Interviewer: What chemical problem does this site on PilI, a conjugative transfer protein from Enterobacteriaceae, pose for a nanobody?

Designer: It mixes exposed backbone, hydrophobic side chains and positive charges. A binder has to bury the greasy parts without leaving polar groups stranded.

Interviewer: The target sequence is: MPQQHPGRLQILVVDAHCKRRLFSTKTPTDPDELARRFCTPDNCLVVVLRDNRFLFRLERAPGSHCRWHKGSSSRHQHLQDWLS

The starting nanobody is: EVQLVESGGGLVQPGGSLRLSCAASGFPSFRVIKIGWVRRAPGKGEELVARINPNDGSTSYADSVKGRFTISADISKNTAYLQMNSLRVEDTAVYYCARRQEIPTDDNIWVIYWGQGTLVTVSS

The two are predicted to dock like this:
């Protein structure tokens, strides 16, 4: 673990009511592992970035409470972390 | 339940003034790191307009609003304000209050919440 810090991980979570929250951390962690903690029935979309650059998204499957699909579409690659 | 409620938007002529308010409720008594206003104009992305660190009072503004807009916060009322003077047509947007708050977890996570927005229309 003597490597330089991996950068800021950002997780945009959109709930079932289209409300959004942005979580941000510099703590070293596996991005997929952290993002899947937000894959709950209350949420419908999780977008993961590092230093404002898109990594992947998790989308809840239509008609499912628990199935999530990982996507590589960069629809949100320009999310700005303006309150950091 | 955590809520941020913006108010004070409306229709105003160019050169006019508006004061936006952002009332926070339902938040745990964790430290508030920053409060800001973000706007989304038709056909455009989000733009940070102003931010304040409520702990030391320091502020920052977008170049497009410097000298015209003033952000302030009243910690005792859990409310932030945006005074908007000398309004221009290009200030037309939905204005969102945003609040960055610490979350006490082992991961050193902080979180930003947004309100539902208040519409400001500047039109002659």

Numbering runs sequentially along each chain, without an antibody scheme. What is the evidence?

Designer: Every structure and outcome is a computational prediction about the interface, not a measurement. Each candidate is compared with the baseline, the best design so far.

Interviewer: In the binder's CDR3 loop, what about methionine in place of Ile112, which pairs backbones with target Leu22 and packs against Leu22 and Leu83?

Designer: Predicted affinity is about level, so the baseline stays. The backbone bond survives, though that side-chain packing goes.

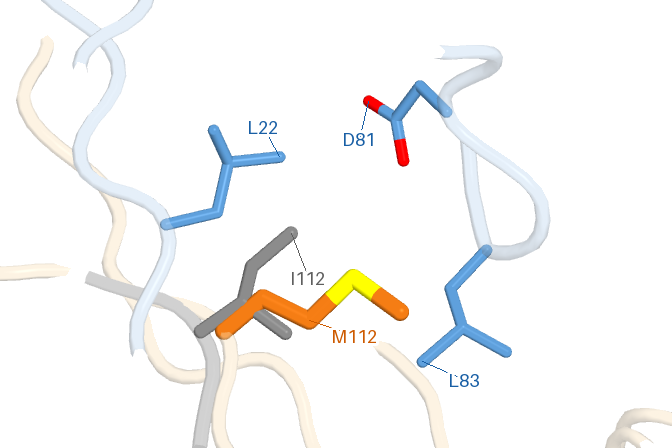
Methionine (orange) in place of Ile112 (gray), with target Leu22, Asp81 and Leu83 (blue). Dashes in these pictures mark polar contacts in a single prediction; some don't hold up in repeat predictions, and the text doesn't count them.

Interviewer: And tyrosine in place of Val111, which rests on target Phe23?

Designer: It is predicted to bind far worse. No reliable pose emerges; the ring may be too bulky here.

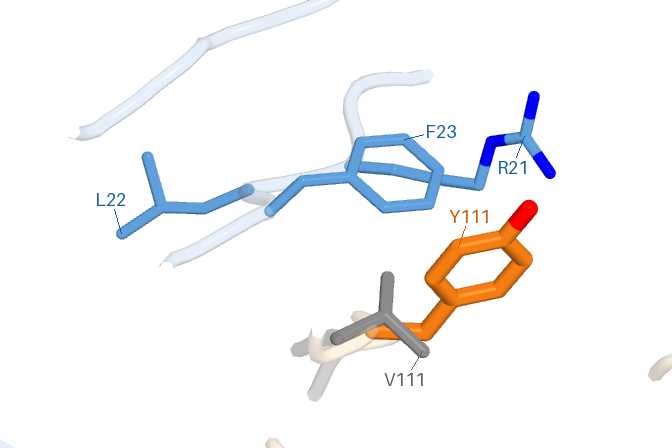
Tyrosine in place of Val111, overlaid on the baseline pose, with target Arg21, Leu22 and Phe23.

Interviewer: In CDR2, phenylalanine in place of Arg51, which hydrogen-bonds to target Trp82's backbone and touches Leu83?

Designer: Predicted affinity falls. The binding geometry becomes uncertain, but a ring cannot supply that hydrogen bond, which may contribute.

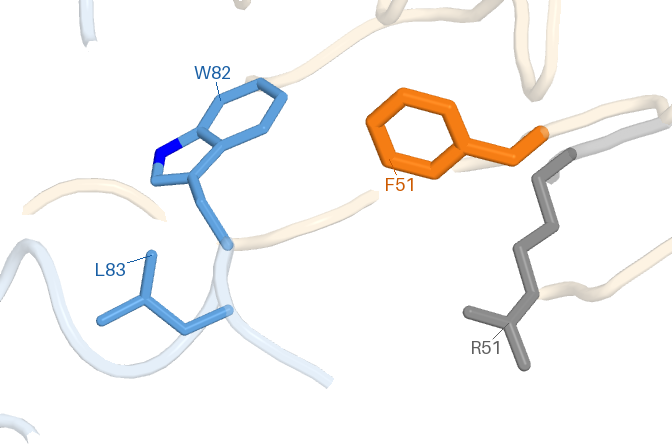
Phenylalanine in place of Arg51, with target Trp82 and Leu83.

Interviewer: In CDR1, glycine in place of Pro28, which has no lasting target contact?

Designer: The mutation is predicted to be harmless, without a gain. Glycine makes no lasting contact either, although some CDR3 contacts slip away.

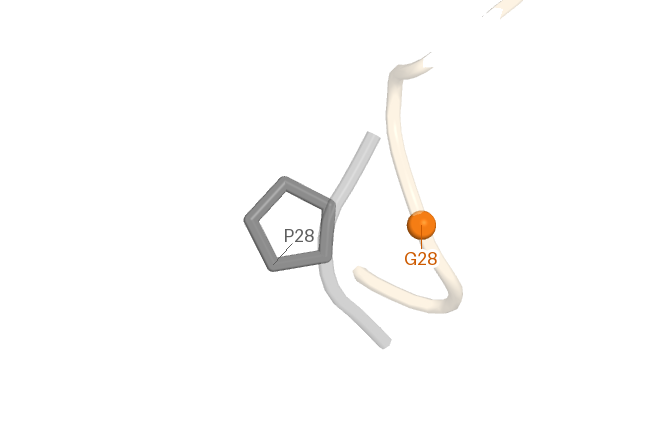
Glycine in place of Pro28, with no target residue nearby.

Interviewer: Back in CDR3, proline in place of Ile103, which lies against target Phe23?

Designer: That is predicted to impair binding severely. With no dependable pose, I can only suggest that proline's constrained backbone distorts the loop.

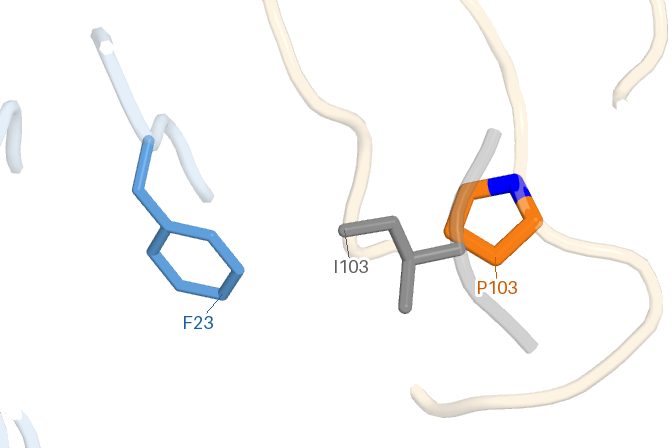
Proline in place of Ile103, with target Phe23.

Interviewer: What about leucine in place of Lys34, a CDR1 residue that touches target Leu83 and hydrogen-bonds to Ser84's backbone?

Designer: Predicted binding hardly changes. Leucine loses those contacts, and binder Arg51 loses its hydrogen bond, so these interactions appear dispensable.

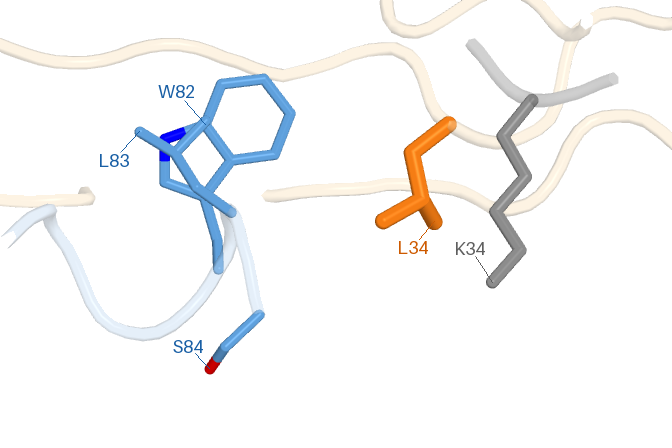
Leucine in place of Lys34, with target Trp82, Leu83 and Ser84.

Interviewer: And glutamate in place of that same Lys34, reversing the charge?

Designer: It is predicted to bind about equally well. The pose shifts and glutamate meets target Trp82, suggesting an adaptable region.

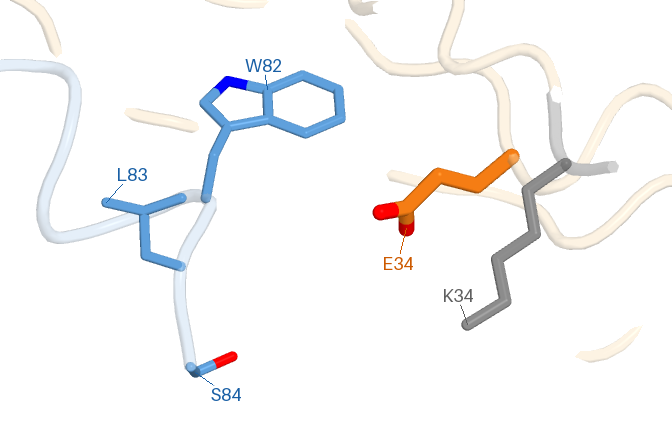
Glutamate in place of Lys34, with target Trp82, Leu83 and Ser84.

Interviewer: What of leucine in place of Arg51, the partner of target Trp82 and Leu83?

Designer: It is predicted to diminish binding, and its placement is unresolved. Both hydrophobic replacements fare poorly, so arginine's polarity or reach may matter beyond that hydrogen bond.

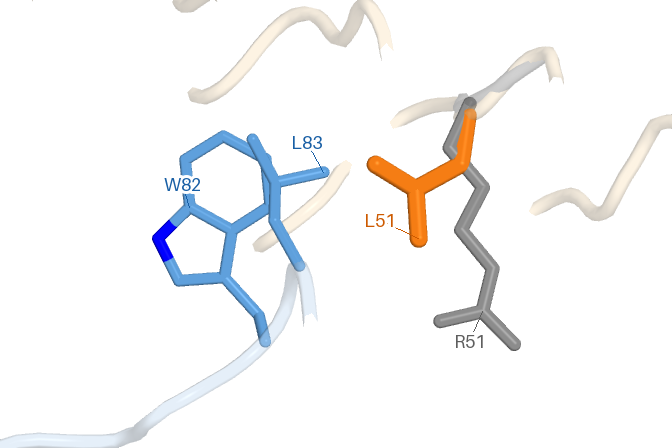
Leucine in place of Arg51, overlaid on the baseline pose, with target Trp82 and Leu83.

Interviewer: In CDR3, tyrosine in place of Arg99, which only grazes target Leu83?

Designer: The predicted effect is neutral. Tyrosine stays just as peripheral, and the starting design remains the baseline.

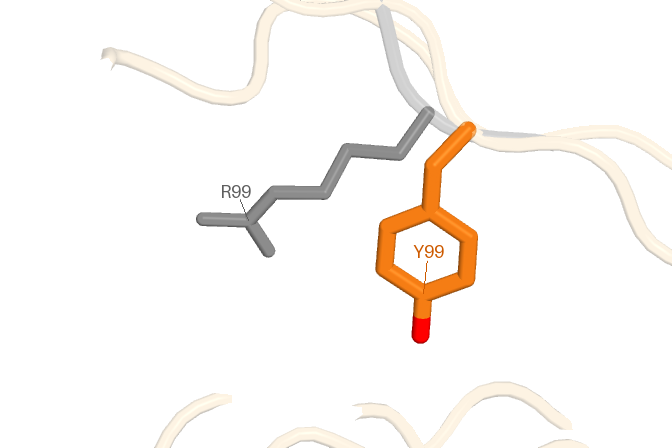
Tyrosine in place of Arg99, with no target residue close enough to draw.

Interviewer: Further along, leucine in place of Asn108, which skims target Ser24, Thr25 and Thr27?

Designer: Predicted affinity rises sharply, making this the new baseline. Leucine packs against target Phe23 and Thr25. Binder Asp107 trades its bonds to target Thr25 and Thr27 for backbone pairing with Lys26 and packing against Leu34, while binder Ile109 pairs with target Ser24. A hydrophobic anchor probably settles the loop along the target's strand.

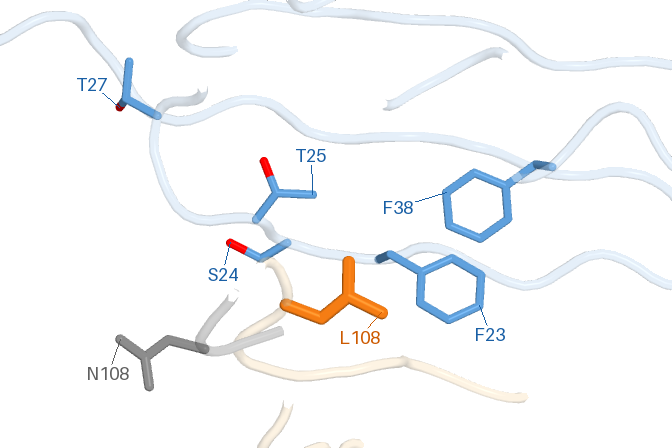
Leucine in place of Asn108, with target Phe23, Ser24, Thr25, Thr27 and Phe38.

Interviewer: Nearby, aspartate in place of Thr105, which brushes target Lys26?

Designer: This is predicted to boost binding, and it carries forward. Aspartate gains a backbone hydrogen bond with target Lys26 and a salt bridge to Arg37. Its negative charge likely suits this basic patch.

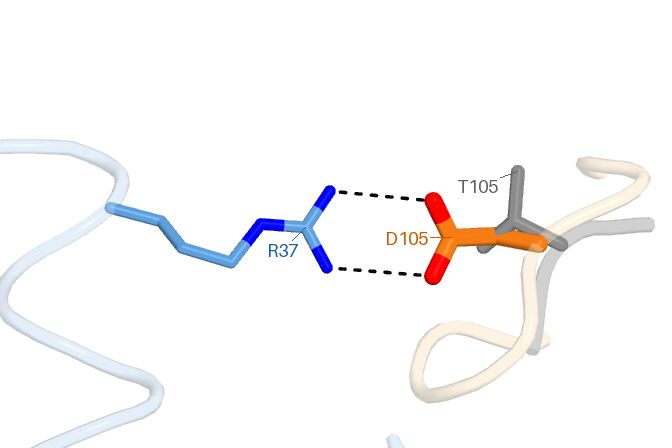
Aspartate in place of Thr105, with target Arg37.

Interviewer: Tyrosine in place of Ile109, now paired with target Ser24 and touching Thr25 and Lys26?

Designer: Predicted affinity holds steady, so isoleucine stays. Tyrosine keeps the backbone bond and the contact with target Lys26, which may be enough.

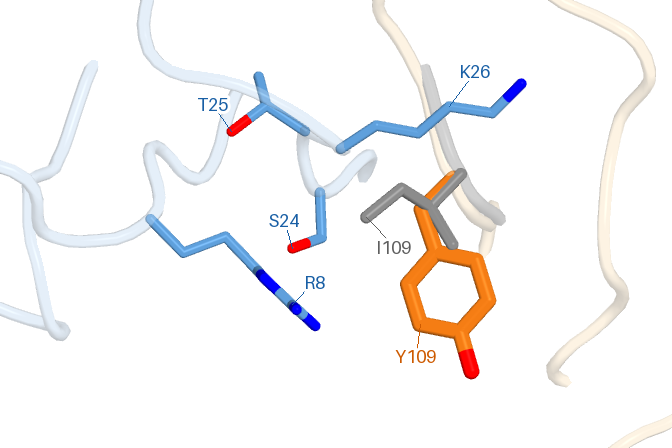
Tyrosine in place of Ile109, with target Arg8, Ser24, Thr25 and Lys26.

Interviewer: At CDR3's base, tyrosine in place of Ala98, which sits against target Trp82?

Designer: The candidate is predicted to bind better and becomes the baseline. Tyrosine itself has no persistent target contact. In the binder's framework, Val38 and Trp114 leave target Trp82, while Trp114 meets target Leu83 and Arg40 hydrogen-bonds to that leucine's backbone. The benefit seems indirect, perhaps through repositioning.

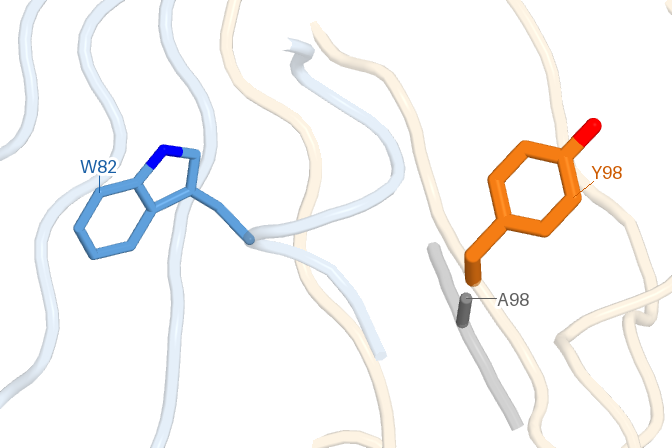
Tyrosine in place of Ala98, with target Trp82.

Interviewer: What about tryptophan in place of Asp105, which bonds to target Lys26 and Arg37?

Designer: It is predicted to be harmful, so aspartate stays. Both interactions vanish, and binder Leu108 loses the contacts it now has with target Leu34 and Phe38. That supports a role for the negative charge.

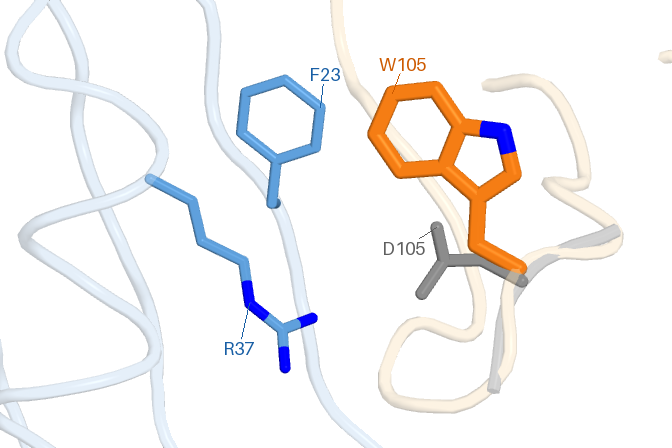
Tryptophan in place of Asp105, with target Phe23 and Arg37.

Interviewer: Methionine in place of Val111, currently against target Arg21 and Phe23?

Designer: Predicted affinity falls steeply, so valine stays. Methionine touches the same residues, leaving no obvious local explanation. Elsewhere, binder Arg40 loses target Leu83 and binder Leu108 loses target Phe38. As with tyrosine, extra size may disturb the fit.

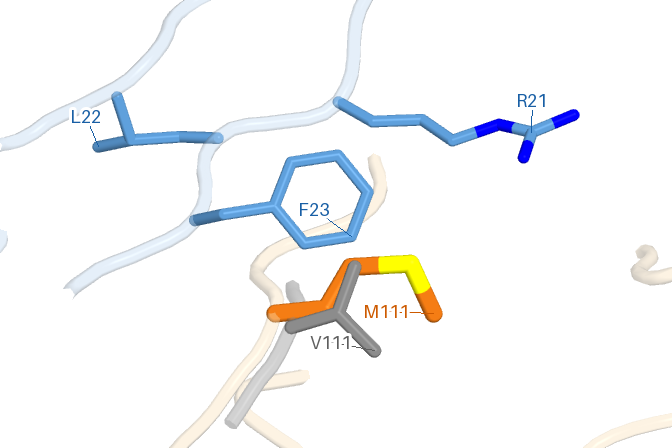
Methionine in place of Val111, with target Arg21, Leu22 and Phe23.

Interviewer: Tyrosine in place of Trp110, which touches target Ser24 and pairs with its backbone?

Designer: Binding is predicted to be much the same, and the baseline stands. Tyrosine preserves both interactions, so either aromatic seems to serve.

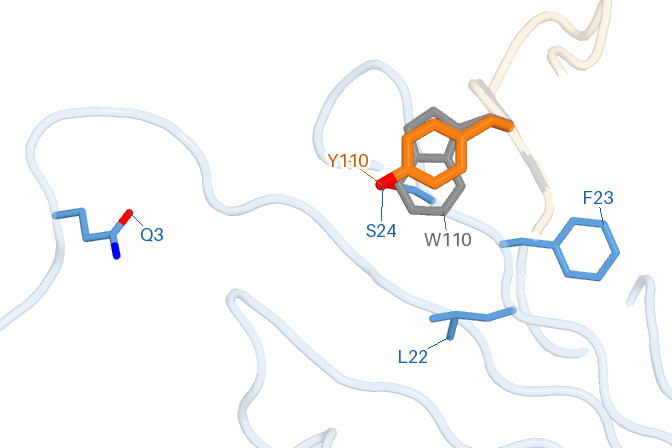
Tyrosine in place of Trp110, with target Gln3, Leu22, Phe23 and Ser24.

Interviewer: Asparagine in place of Asp106, which scarcely reaches target Lys26?

Designer: The mutation is predicted to be harmless, but is not kept. Asparagine adds a backbone hydrogen bond with that lysine, perhaps offset by the lost charge.

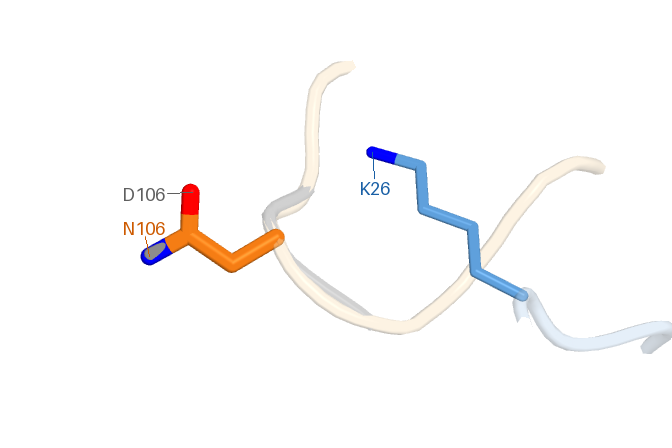
Asparagine in place of Asp106, with target Lys26.

Interviewer: Which design comes out best overall?

Designer: The one with tyrosine in place of Ala98, aspartate in place of Thr105 and leucine in place of Asn108. It is predicted to bind far better than the start, with a confidently modelled interface.

Its sequence is: EVQLVESGGGLVQPGGSLRLSCAASGFPSFRVIKIGWVRRAPGKGEELVARINPNDGSTSYADSVKGRFTISADISKNTAYLQMNSLRVEDTAVYYCYRRQEIPDDDLIWVIYWGQGTLVTVSS

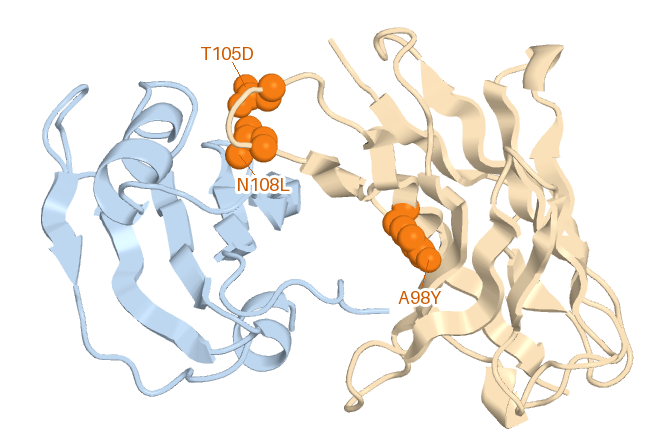
The final complex, with the target pale blue, the binder pale orange and the mutated side chains as orange spheres.

Interviewer: So what does this target want from a binder?

Designer: The predictions favor a CDR3 laid along the target's strand and adjoining loop. Backbone bonds join binder Ile112 to target Leu22, binder Ile109 and Trp110 to target Ser24, and binder Asp107 to target Lys26. Positions 109, 110 and 112 tolerate the replacements tried, plausibly because their backbones do much of the work.

Around target Phe23, they favor hydrophobic binder side chains: isoleucine at 103, compact valine at 111, and leucine at 108, which also reaches target Leu34 and Phe38. Aspartates at binder 105 and 107 meet target Arg37. In the framework, Glu46 forms a salt bridge with target Arg20 and Trp114 adds packing, while tyrosine at binder 98 appears to help indirectly.

They disfavor larger residues at binder 111, proline at 103, tryptophan at 105 and hydrophobic replacements for Arg51.